Ranking nanobody variants against ribosomal protein bS6

The target was bS6, a protein of the small ribosomal subunit, from cyanobacteria (Cyanophyceae). The site lay mostly on its beta strands, where a hydrophobic patch is bordered by charged side chains, and extended to a nearby loop and helix.

Target sequence: MSHSYELVYILRPDLTEEQVQQVVNKYRDLLIEQKAEDVQIKIWGKRRLAYPIAKHQDGTYVQVNYTGDGTQVAPVERAMRLSDEVIRYLTIKLEEKKSAAKASESAQADKAEV

Starting nanobody sequence: ELQLVESGGGLVQAGGSLTVSCAASGFTTGIDVMGWSRQAPGKERELVAAILLGVWTRYADTVKGRFTISRDNAKNTLYLQMNSLKPEDTAMYYCAASKGRGGYEYGGNFDYWGQGTQVTVSG

In silico complex, binder last:
């Protein structure tokens, strides 16, 4: 079934704005290749890190939200792990908001627990 | 191994404020997620707040606007400032943490847990 996911990643701070956009596009396209839907991207910009990573004090924070079945997580994180640009990443599976999609259609057998 | 020790719980009147703390010690490098969960009597444990990669904060809807999570990176100490407390905030509050790069499922997949500190809101 589909769930909402949030991918937050940090790029090293010495990338140009054009390089940042190229990296962001790469991972958006990879998510789409992996059948992710509703891919929404927010570039938070350069921020101070909670602790130094590879001697960087800052990093560029990117937030990505998408809908998927979870098969997107491993290939995207593998690509990030192997990259030179991504210094940290984290994927969070979000709880789906309660929706009305209860299968209580007419043709279904009575749903009495009795 | 990473150890988490909570402190600062206690009894407080409704509408009051309280800060709980969590000291991380031992193997503290690479903590990517820290958070607070709580468990009220007869209820399941629920995530209250988390801080991700030192910057990204998440809050349960029931505490948004009232609670603030923060981390002192030099001391490896996590804080939860709780304002406008209500009787339904009464619970055992647990510090939790996860390490490493990679995917974590929100709300249940912390690797390390503290012993908890009791917060009781009267009134």
């Amino acid at each position: 079934m589909s769930h909402s996911y949030e991918l937050v990643y940090i790029l090293r701070p010495d990338l140009t704005e054009e390089q940042v956009q190229q990296v962001v596009n790469k991972y958006r396209d990879l998510l789409i290749e992996q059948k992710a839907e509703d891919v929404q991207i927010k570039i938070w910009g350069k921020r101070r890190l909670a602790y130094p990573i590879a001697k960087h004090q800052d990093g560029t924070y990117v937030q990505v939200n998408y809908t998927g079945d979870g098969t997107q997580v491993a290939p995207v994180e593998r690509a990030m792990r192997l990259s030179d640009e991504v210094i940290r990443y984290l994927t969070i599976k979000l709880e789906e908001k309660k929706s009305a999609a209860k299968a209580s259609e007419s043709a279904q057998a009575d749903k009495a627990e009795v | 191994e990473l150890q988490l020790v909570e402190s600062g719980g206690g009894l407080v009147q409704a509408g009051g404020s309280l800060t709980v703390s969590c000291a991380a010690s031992g193997f503290t490098t690479g903590i990517d997620v820290m958070g607070w969960s709580r468990q009220a009597p007869g209820k399941e444990r629920e995530l209250v707040a988390a801080i991700l990669l030192g910057v990204w904060t998440r809050y349960a809807d029931t505490v948004k606007g009232r609670f603030t999570i923060s981390r002192d990176n030099a001391k490896n100490t996590l804080y939860l400032q709780m304002n406008s407390l209500k009787p339904e905030d009464t619970a055992m509050y647990y510090c939790a943490a996860s390490k490493g790069r990679g995917g974590y499922e929100y709300g249940g997949n912390f690797d390390y847990w503290g012993q908890g500190t009791q917060v009781t809101v009267s009134g």

Every structure and binding outcome described here was predicted by computation, and none was measured. Residues are numbered sequentially along each chain, not by an antibody scheme. Each variant was made from, and compared with, the best design so far, called the template.

The first variant changed arginine 58 to glycine in CDR2 and arginine 101 to aspartate in CDR3. Arg58 had formed a salt bridge with target Glu6, while Arg101 only grazed target Tyr89. Against the template, the predicted result was worse binding. The variant could not be placed reliably on the target. Removing the salt bridge was a plausible cause, although the two mutations were not separated.

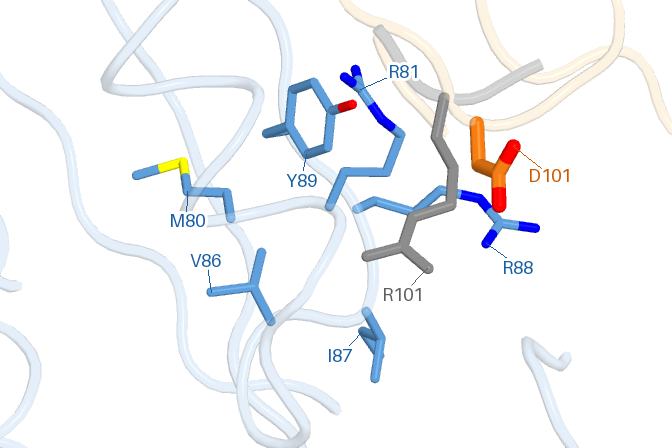
Arginine 101 to aspartate near target Arg88 and Tyr89, with the old side chain in gray, the new one in orange and target residues in blue. Only one of the repeated predictions is pictured each time, with dashes for its possible hydrogen bonds; a bond that most other predictions lack is treated as absent in the text.

In CDR2, leucine 52, which rested on target Leu90 and Ile92, was changed to phenylalanine. Once this mutation was introduced, the predicted interaction stayed about as strong, and the template was kept. The binder shifted, and the ring met target Val8, Ile10, Arg88, Tyr89 and Leu90. New contacts formed with target Tyr51, but binder Tyr104 left target Leu90, so gains and losses may have cancelled.

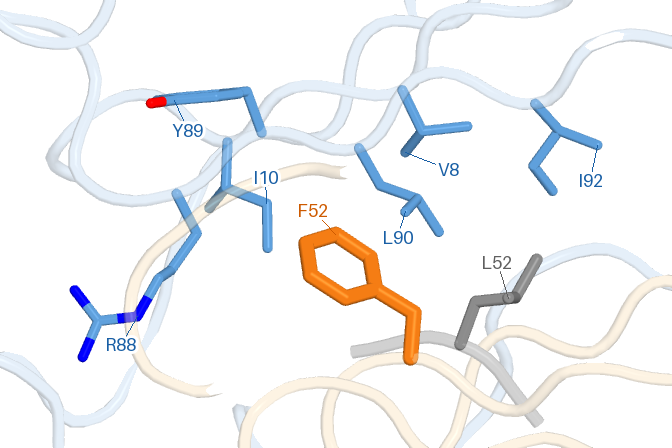
Leucine 52 to phenylalanine, with target Val8, Ile10, Leu90 and Ile92.

Arginine 101 to serine revisited the CDR3 residue that brushed target Tyr89. Predicted affinity stood roughly level with that of the template, which was retained. The pose moved, and Ser101 only skimmed target Arg88. Arg101 thus seemed dispensable, which suggested that the first variant had suffered from losing Arg58 or from gaining a negative charge.

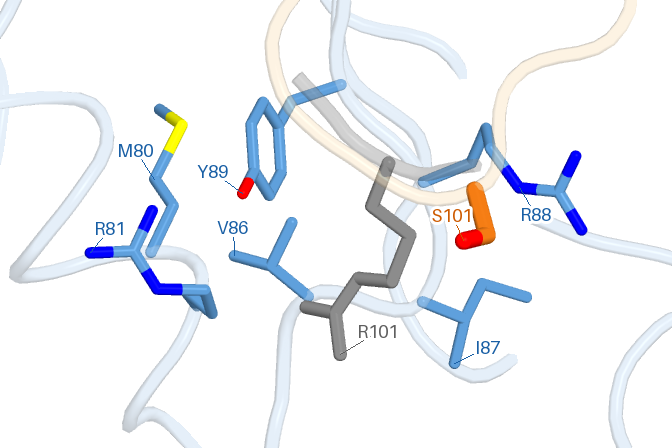
Arginine 101 to serine, with target Arg81, Arg88 and Tyr89.

Tryptophan 56 to valine replaced a CDR2 residue that hydrogen-bonded to target Glu6 and lay against Glu6, Val8, Trp44 and Gln63. By prediction, the mutation probably improved binding greatly, and this variant became the template. Val56 kept the contacts with target Val8, Trp44 and Gln63 as the binder settled into a new pose, in which its Tyr104 lost hold of target Leu90 and Thr91. The bulky indole may have prevented a close fit, a cost that its hydrogen bond could not repay.

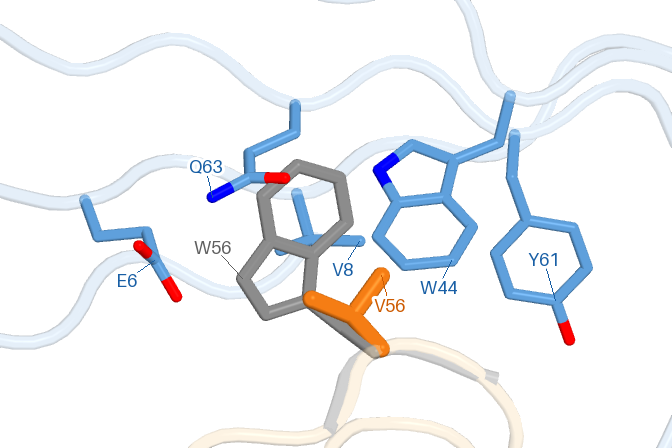
Tryptophan 56 to valine, with the old binder laid onto the new pose beside target Glu6, Val8, Trp44 and Gln63.

The next variant combined glycine 103 to threonine with tyrosine 104 to phenylalanine in CDR3. In the template, Gly103 had no steady partner and Tyr104 scarcely reached target Lys93. The pair seemed to enhance predicted affinity, and both were carried forward. Thr103 lay against target Thr91 and Lys93, while Phe104 made backbone hydrogen bonds with both and covered Ile92. Binder Tyr106 added a backbone bond to target Lys93, and binder Thr29 met target Tyr51. CDR3 apparently paired with the target strand as in a beta sheet, though neither mutation could be credited alone.

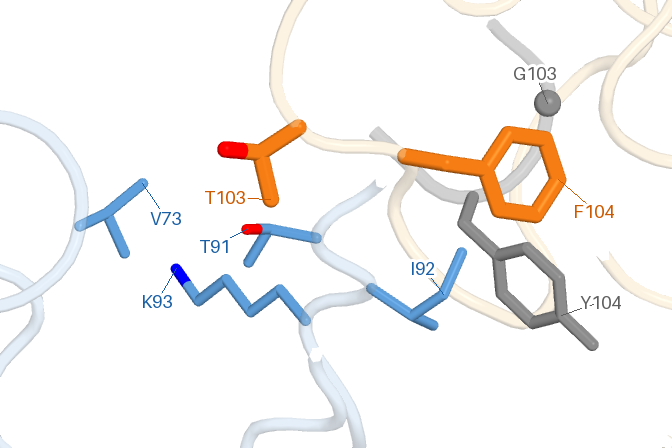
Glycine 103 to threonine and tyrosine 104 to phenylalanine, with the old binder laid onto the new pose beside target Thr91, Ile92 and Lys93.

In CDR1, aspartate 32 was changed to alanine. Asp32 had made a hydrogen bond to target Tyr51 and a salt bridge with Arg88. Built from the updated template, this variant was the weaker predicted binder and was set aside. Ala32 touched target Leu90, and the backbone of binder Gly30 and Ile31 bonded to target Tyr51. These substitutes evidently did not make up for a carboxylate that served two polar partners.

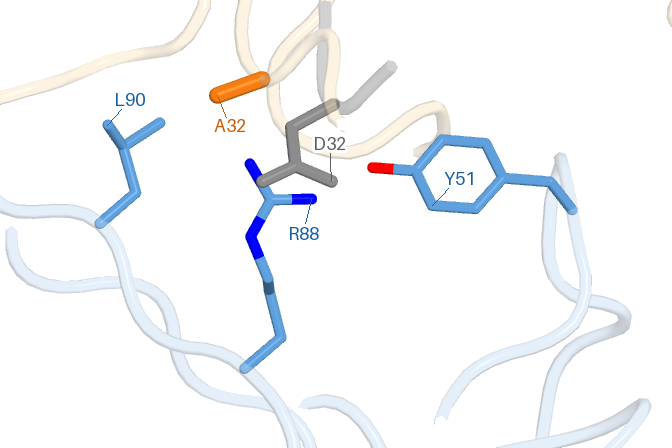
Aspartate 32 to alanine, with target Tyr51, Arg88 and Leu90.

Valine 55 to lysine altered a CDR2 residue nestled among target Trp44, Arg47 and Tyr61. Compared with the template, modelled binding was far worse. Lys55 still reached Arg47 and Tyr61 but not Trp44, and binder Thr29 and Thr103 lost their respective contacts with target Tyr51 and Lys93. A flexible, positively charged chain beside an arginine was probably a poor substitute for compact hydrophobic packing.

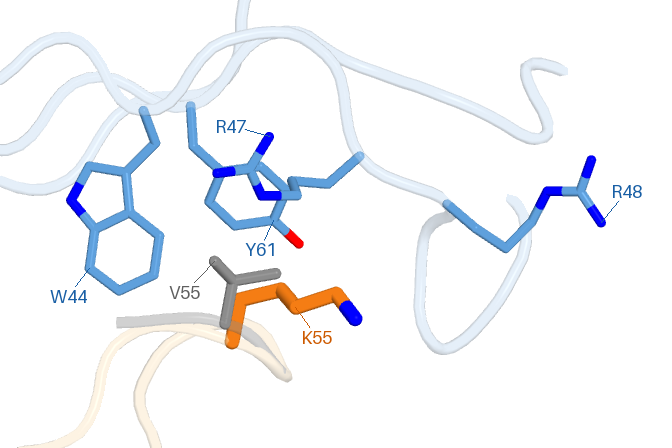
Valine 55 to lysine, with target Trp44, Arg47 and Tyr61.

Aspartate 32 to serine was then paired with leucine 53 to aspartate. Asp32 had held target Tyr51 and Arg88, while Leu53 in CDR2 sat on target Val8, Ile10, Arg88 and Leu90, with a backbone hydrogen bond to Tyr61. Once both were introduced, the predicted interaction weakened sharply, and no dependable pose emerged. Placing a charge on the hydrophobic patch while removing a salt bridge was likely costly, but each mutation's share was unknown.

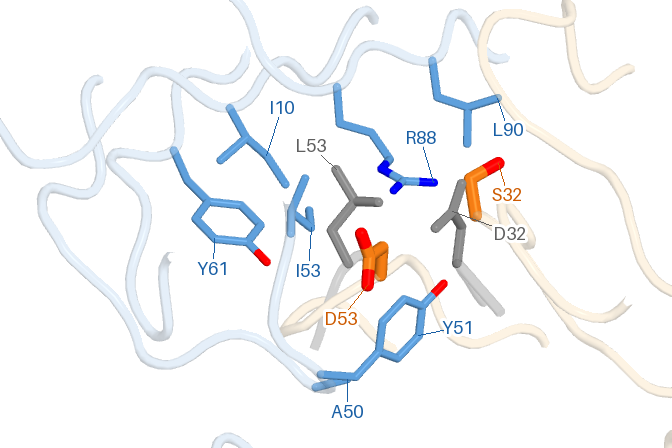
Leucine 53 to aspartate and aspartate 32 to serine, with target Ile10, Tyr51, Tyr61, Arg88 and Leu90.

Another variant joined glycine 30 to leucine, in CDR1, with threonine 103 to arginine. Gly30 had lightly touched target Tyr51 and Arg88, and Thr103 had rested on target Thr91 and Lys93. Computed affinity after these mutations stood below that of the template. Leu30 took over the contact with target Tyr51 from binder Thr29, and Arg103 lay against target Val73 in the helix instead of the strand. Either rearrangement could have been responsible.

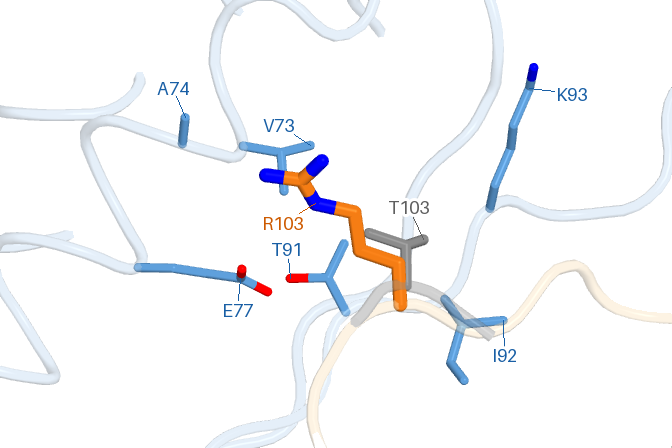
Threonine 103 to arginine, with target Val73, Thr91 and Lys93.

Valine 56 to histidine came together with threonine 103 to glycine. Val56 had contacted target Val8, Trp44 and Gln63, and Thr103 target Thr91 and Lys93. The prediction was that the pair probably impaired binding severely. His56 kept the valine's partners, added target Tyr61 and hydrogen-bonded to Trp44, but binder Val55 lost target Trp44 and Arg47. Gly103 hardly reached Thr91. The ring may have displaced its neighbor while the glycine gave up packing on the strand.

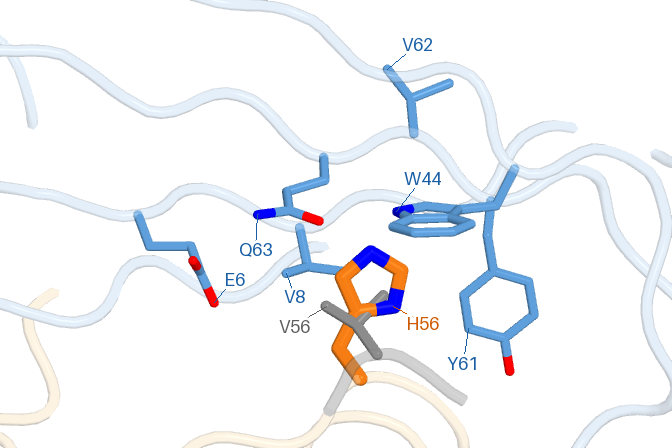
Valine 56 to histidine, with target Val8, Trp44, Tyr61 and Gln63.

Leucine 53 to phenylalanine enlarged the side chain lying on target Val8, Ile10, Arg88 and Leu90. It seemed to diminish predicted affinity by a wide margin. Phe53 kept those partners and also pressed on target Tyr61 and Tyr89, but binder Val33 came away from target Leu90. Leucine probably filled this space already, so a ring could touch more residues yet fit less well.

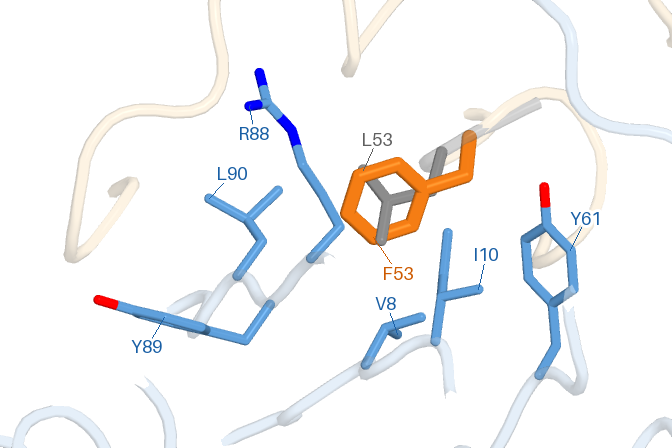
Leucine 53 to phenylalanine, with target Val8, Ile10, Tyr61 and Leu90.

Glycine 30 to aspartate was combined with glutamate 105 to phenylalanine. Gly30 had been at the fringe of target Tyr51 and Arg88, and Glu105 in CDR3 had lain along target Lys93 in a salt bridge. This variant was predicted to be a weaker binder than its template. Asp30 gained a salt bridge with target Arg88, and Phe105 met target Ile92 and bonded to the backbone of Lys93. However, binder Thr103 lost target Thr91, and binder Tyr106 lost target Lys93 and Leu94. Disturbing CDR3 may have outweighed the gains, though Asp30 could also have contributed.

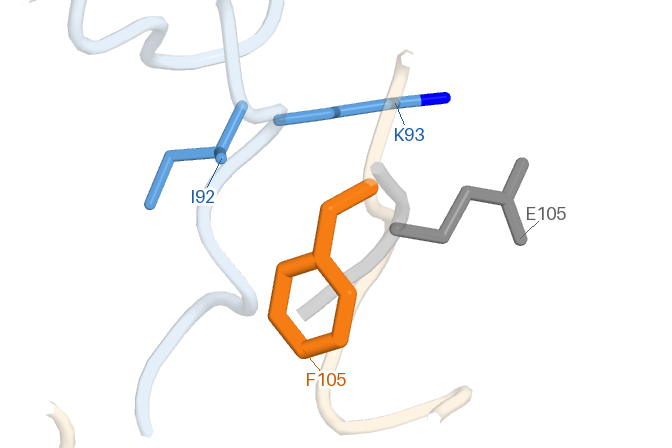
Glutamate 105 to phenylalanine, with target Ile92 and Lys93.

Isoleucine 31 to proline changed a CDR1 residue in faint contact with target Tyr51. Relative to the template, computed binding came out worse. Pro31 was just as peripheral, but binder Thr29 no longer rested on Tyr51. Proline restricts the backbone and lacks an amide hydrogen, so it may have reshaped the loop.

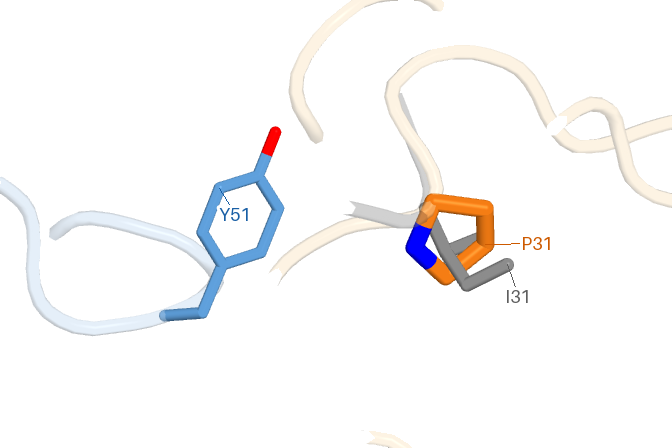
Isoleucine 31 to proline, with target Tyr51.

Glycine 30, which skirted target Tyr51 and Arg88, was next changed to valine on its own. With this mutation in place, the modelled interaction weakened. Val30 leaned on Tyr51, which lost both its contact with binder Thr29 and its hydrogen bond with binder Asp32. Like the leucine and aspartate variants, this result was consistent with a loop that needs glycine's small size or backbone freedom.

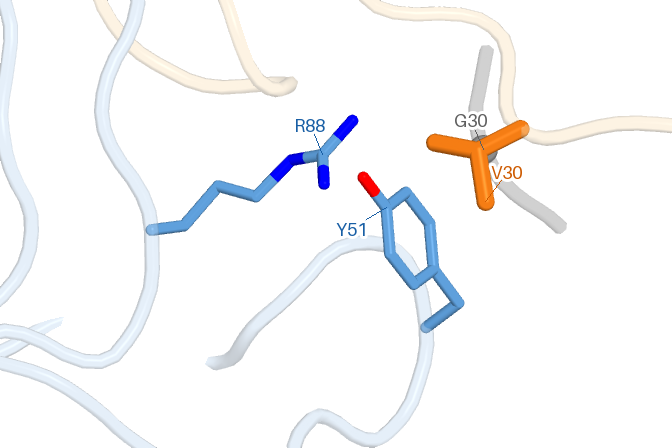
Glycine 30 to valine, with target Tyr51 and Arg88.

Valine 56 to tyrosine returned to the residue facing target Val8, Trp44 and Gln63. Predicted affinity afterward stood far below that of the template. Tyr56 added target Tyr61 and a hydrogen bond to the backbone of Val62, yet binder Val33, Leu53 and Thr103 each lost a contact. As with tryptophan and histidine, a ring here seemed to gain a local hydrogen bond at the expense of the wider fit.

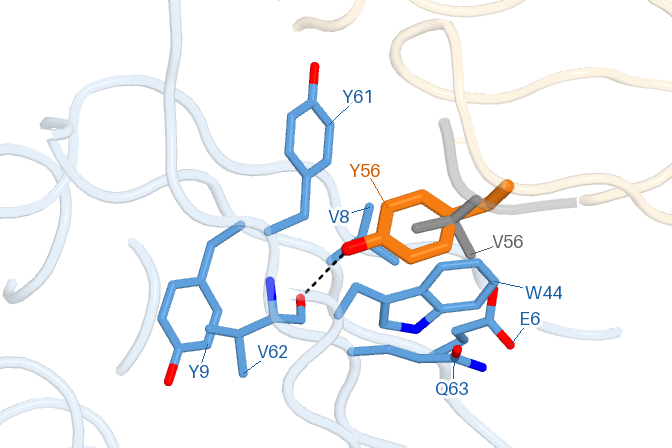
Valine 56 to tyrosine, with target Val8, Trp44, Tyr61, Val62 and Gln63.

Leucine 52, which in this template lay on target Val8, Leu90 and Ile92, was changed to tyrosine. According to the prediction, this probably improved binding, and the variant became the template. Tyr52 touched the same residues, so the contacts did not explain the gain, although a broad ring might cover them more fully. Phenylalanine had been neutral in an earlier template, so the difference could reflect either the hydroxyl or the changed surroundings.

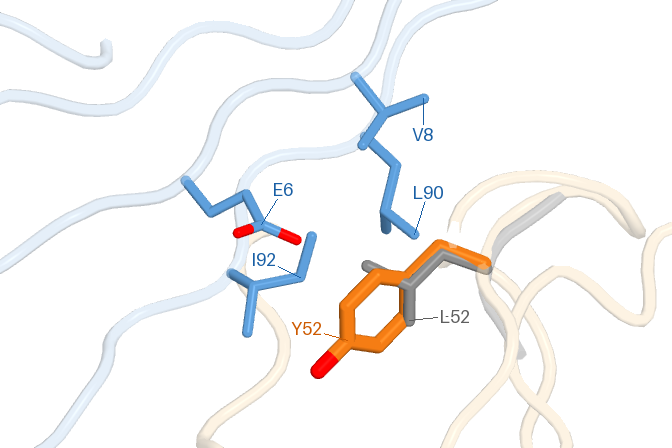
Leucine 52 to tyrosine, with target Glu6, Val8, Leu90 and Ile92.

Threonine 29 to phenylalanine replaced the CDR1 residue resting on target Tyr51. The mutation seemed to diminish computed affinity and was not kept. Phe29 still met Tyr51, but binder Tyr52 lost target Val8. The larger side chain may have nudged the binder away from its seat on the strands.

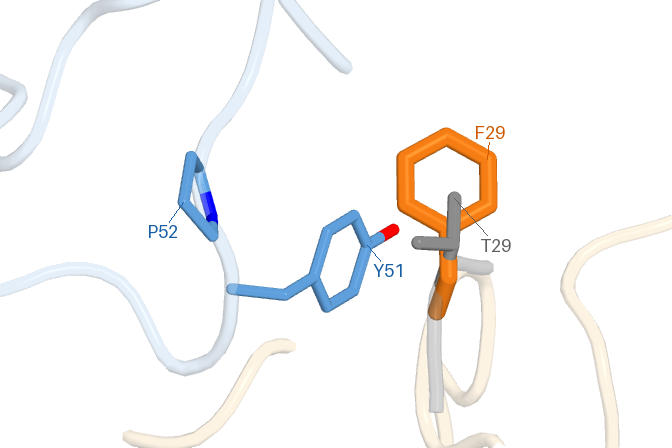
Threonine 29 to phenylalanine, with target Tyr51 and Pro52.

The best design overall carried leucine 52 to tyrosine, tryptophan 56 to valine, glycine 103 to threonine and tyrosine 104 to phenylalanine. It was predicted to bind far better than the starting nanobody, and its interface was modelled with confidence.

Final nanobody sequence: ELQLVESGGGLVQAGGSLTVSCAASGFTTGIDVMGWSRQAPGKERELVAAIYLGVVTRYADTVKGRFTISRDNAKNTLYLQMNSLKPEDTAMYYCAASKGRGTFEYGGNFDYWGQGTQVTVSG

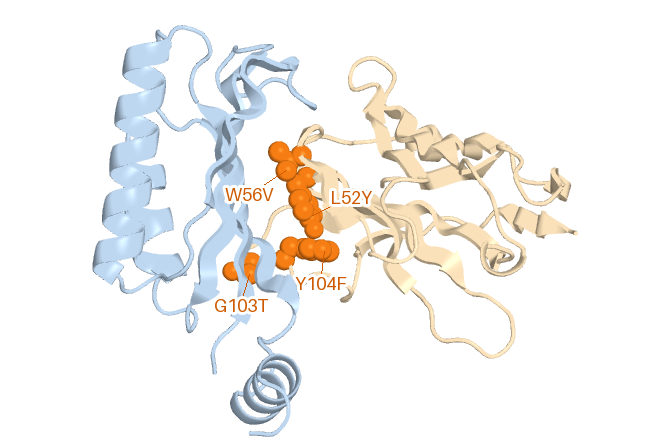
The final complex, with the target in pale blue, the binder in pale orange and the side chains that differ from the start as orange spheres.

The predictions favored a binder whose CDR2 covered the target's hydrophobic patch with closely sized side chains. That meant tyrosine at 52 over target Val8, Leu90 and Ile92, leucine at 53 over target Val8, Ile10 and Leu90, and compact valines at 55 and 56 beside target Trp44. At the rim, they favored complementary charges, most clearly binder Asp32 with target Arg88, and less certainly binder Arg58 with target Glu6. In CDR3, they favored Thr103 and Phe104 together, with Glu105 retained and the backbone paired against target Thr91 and Lys93.

They disfavored rings at binder positions 53 and 56, lysine at 55 and, on the evidence of a double mutation, aspartate at 53. Near target Tyr51, CDR1 fared best with a small threonine at 29, glycine at 30 and no proline at 31. Added contacts were a poor guide on their own, and the predictions generally preferred side chains that left their neighbors' contacts intact.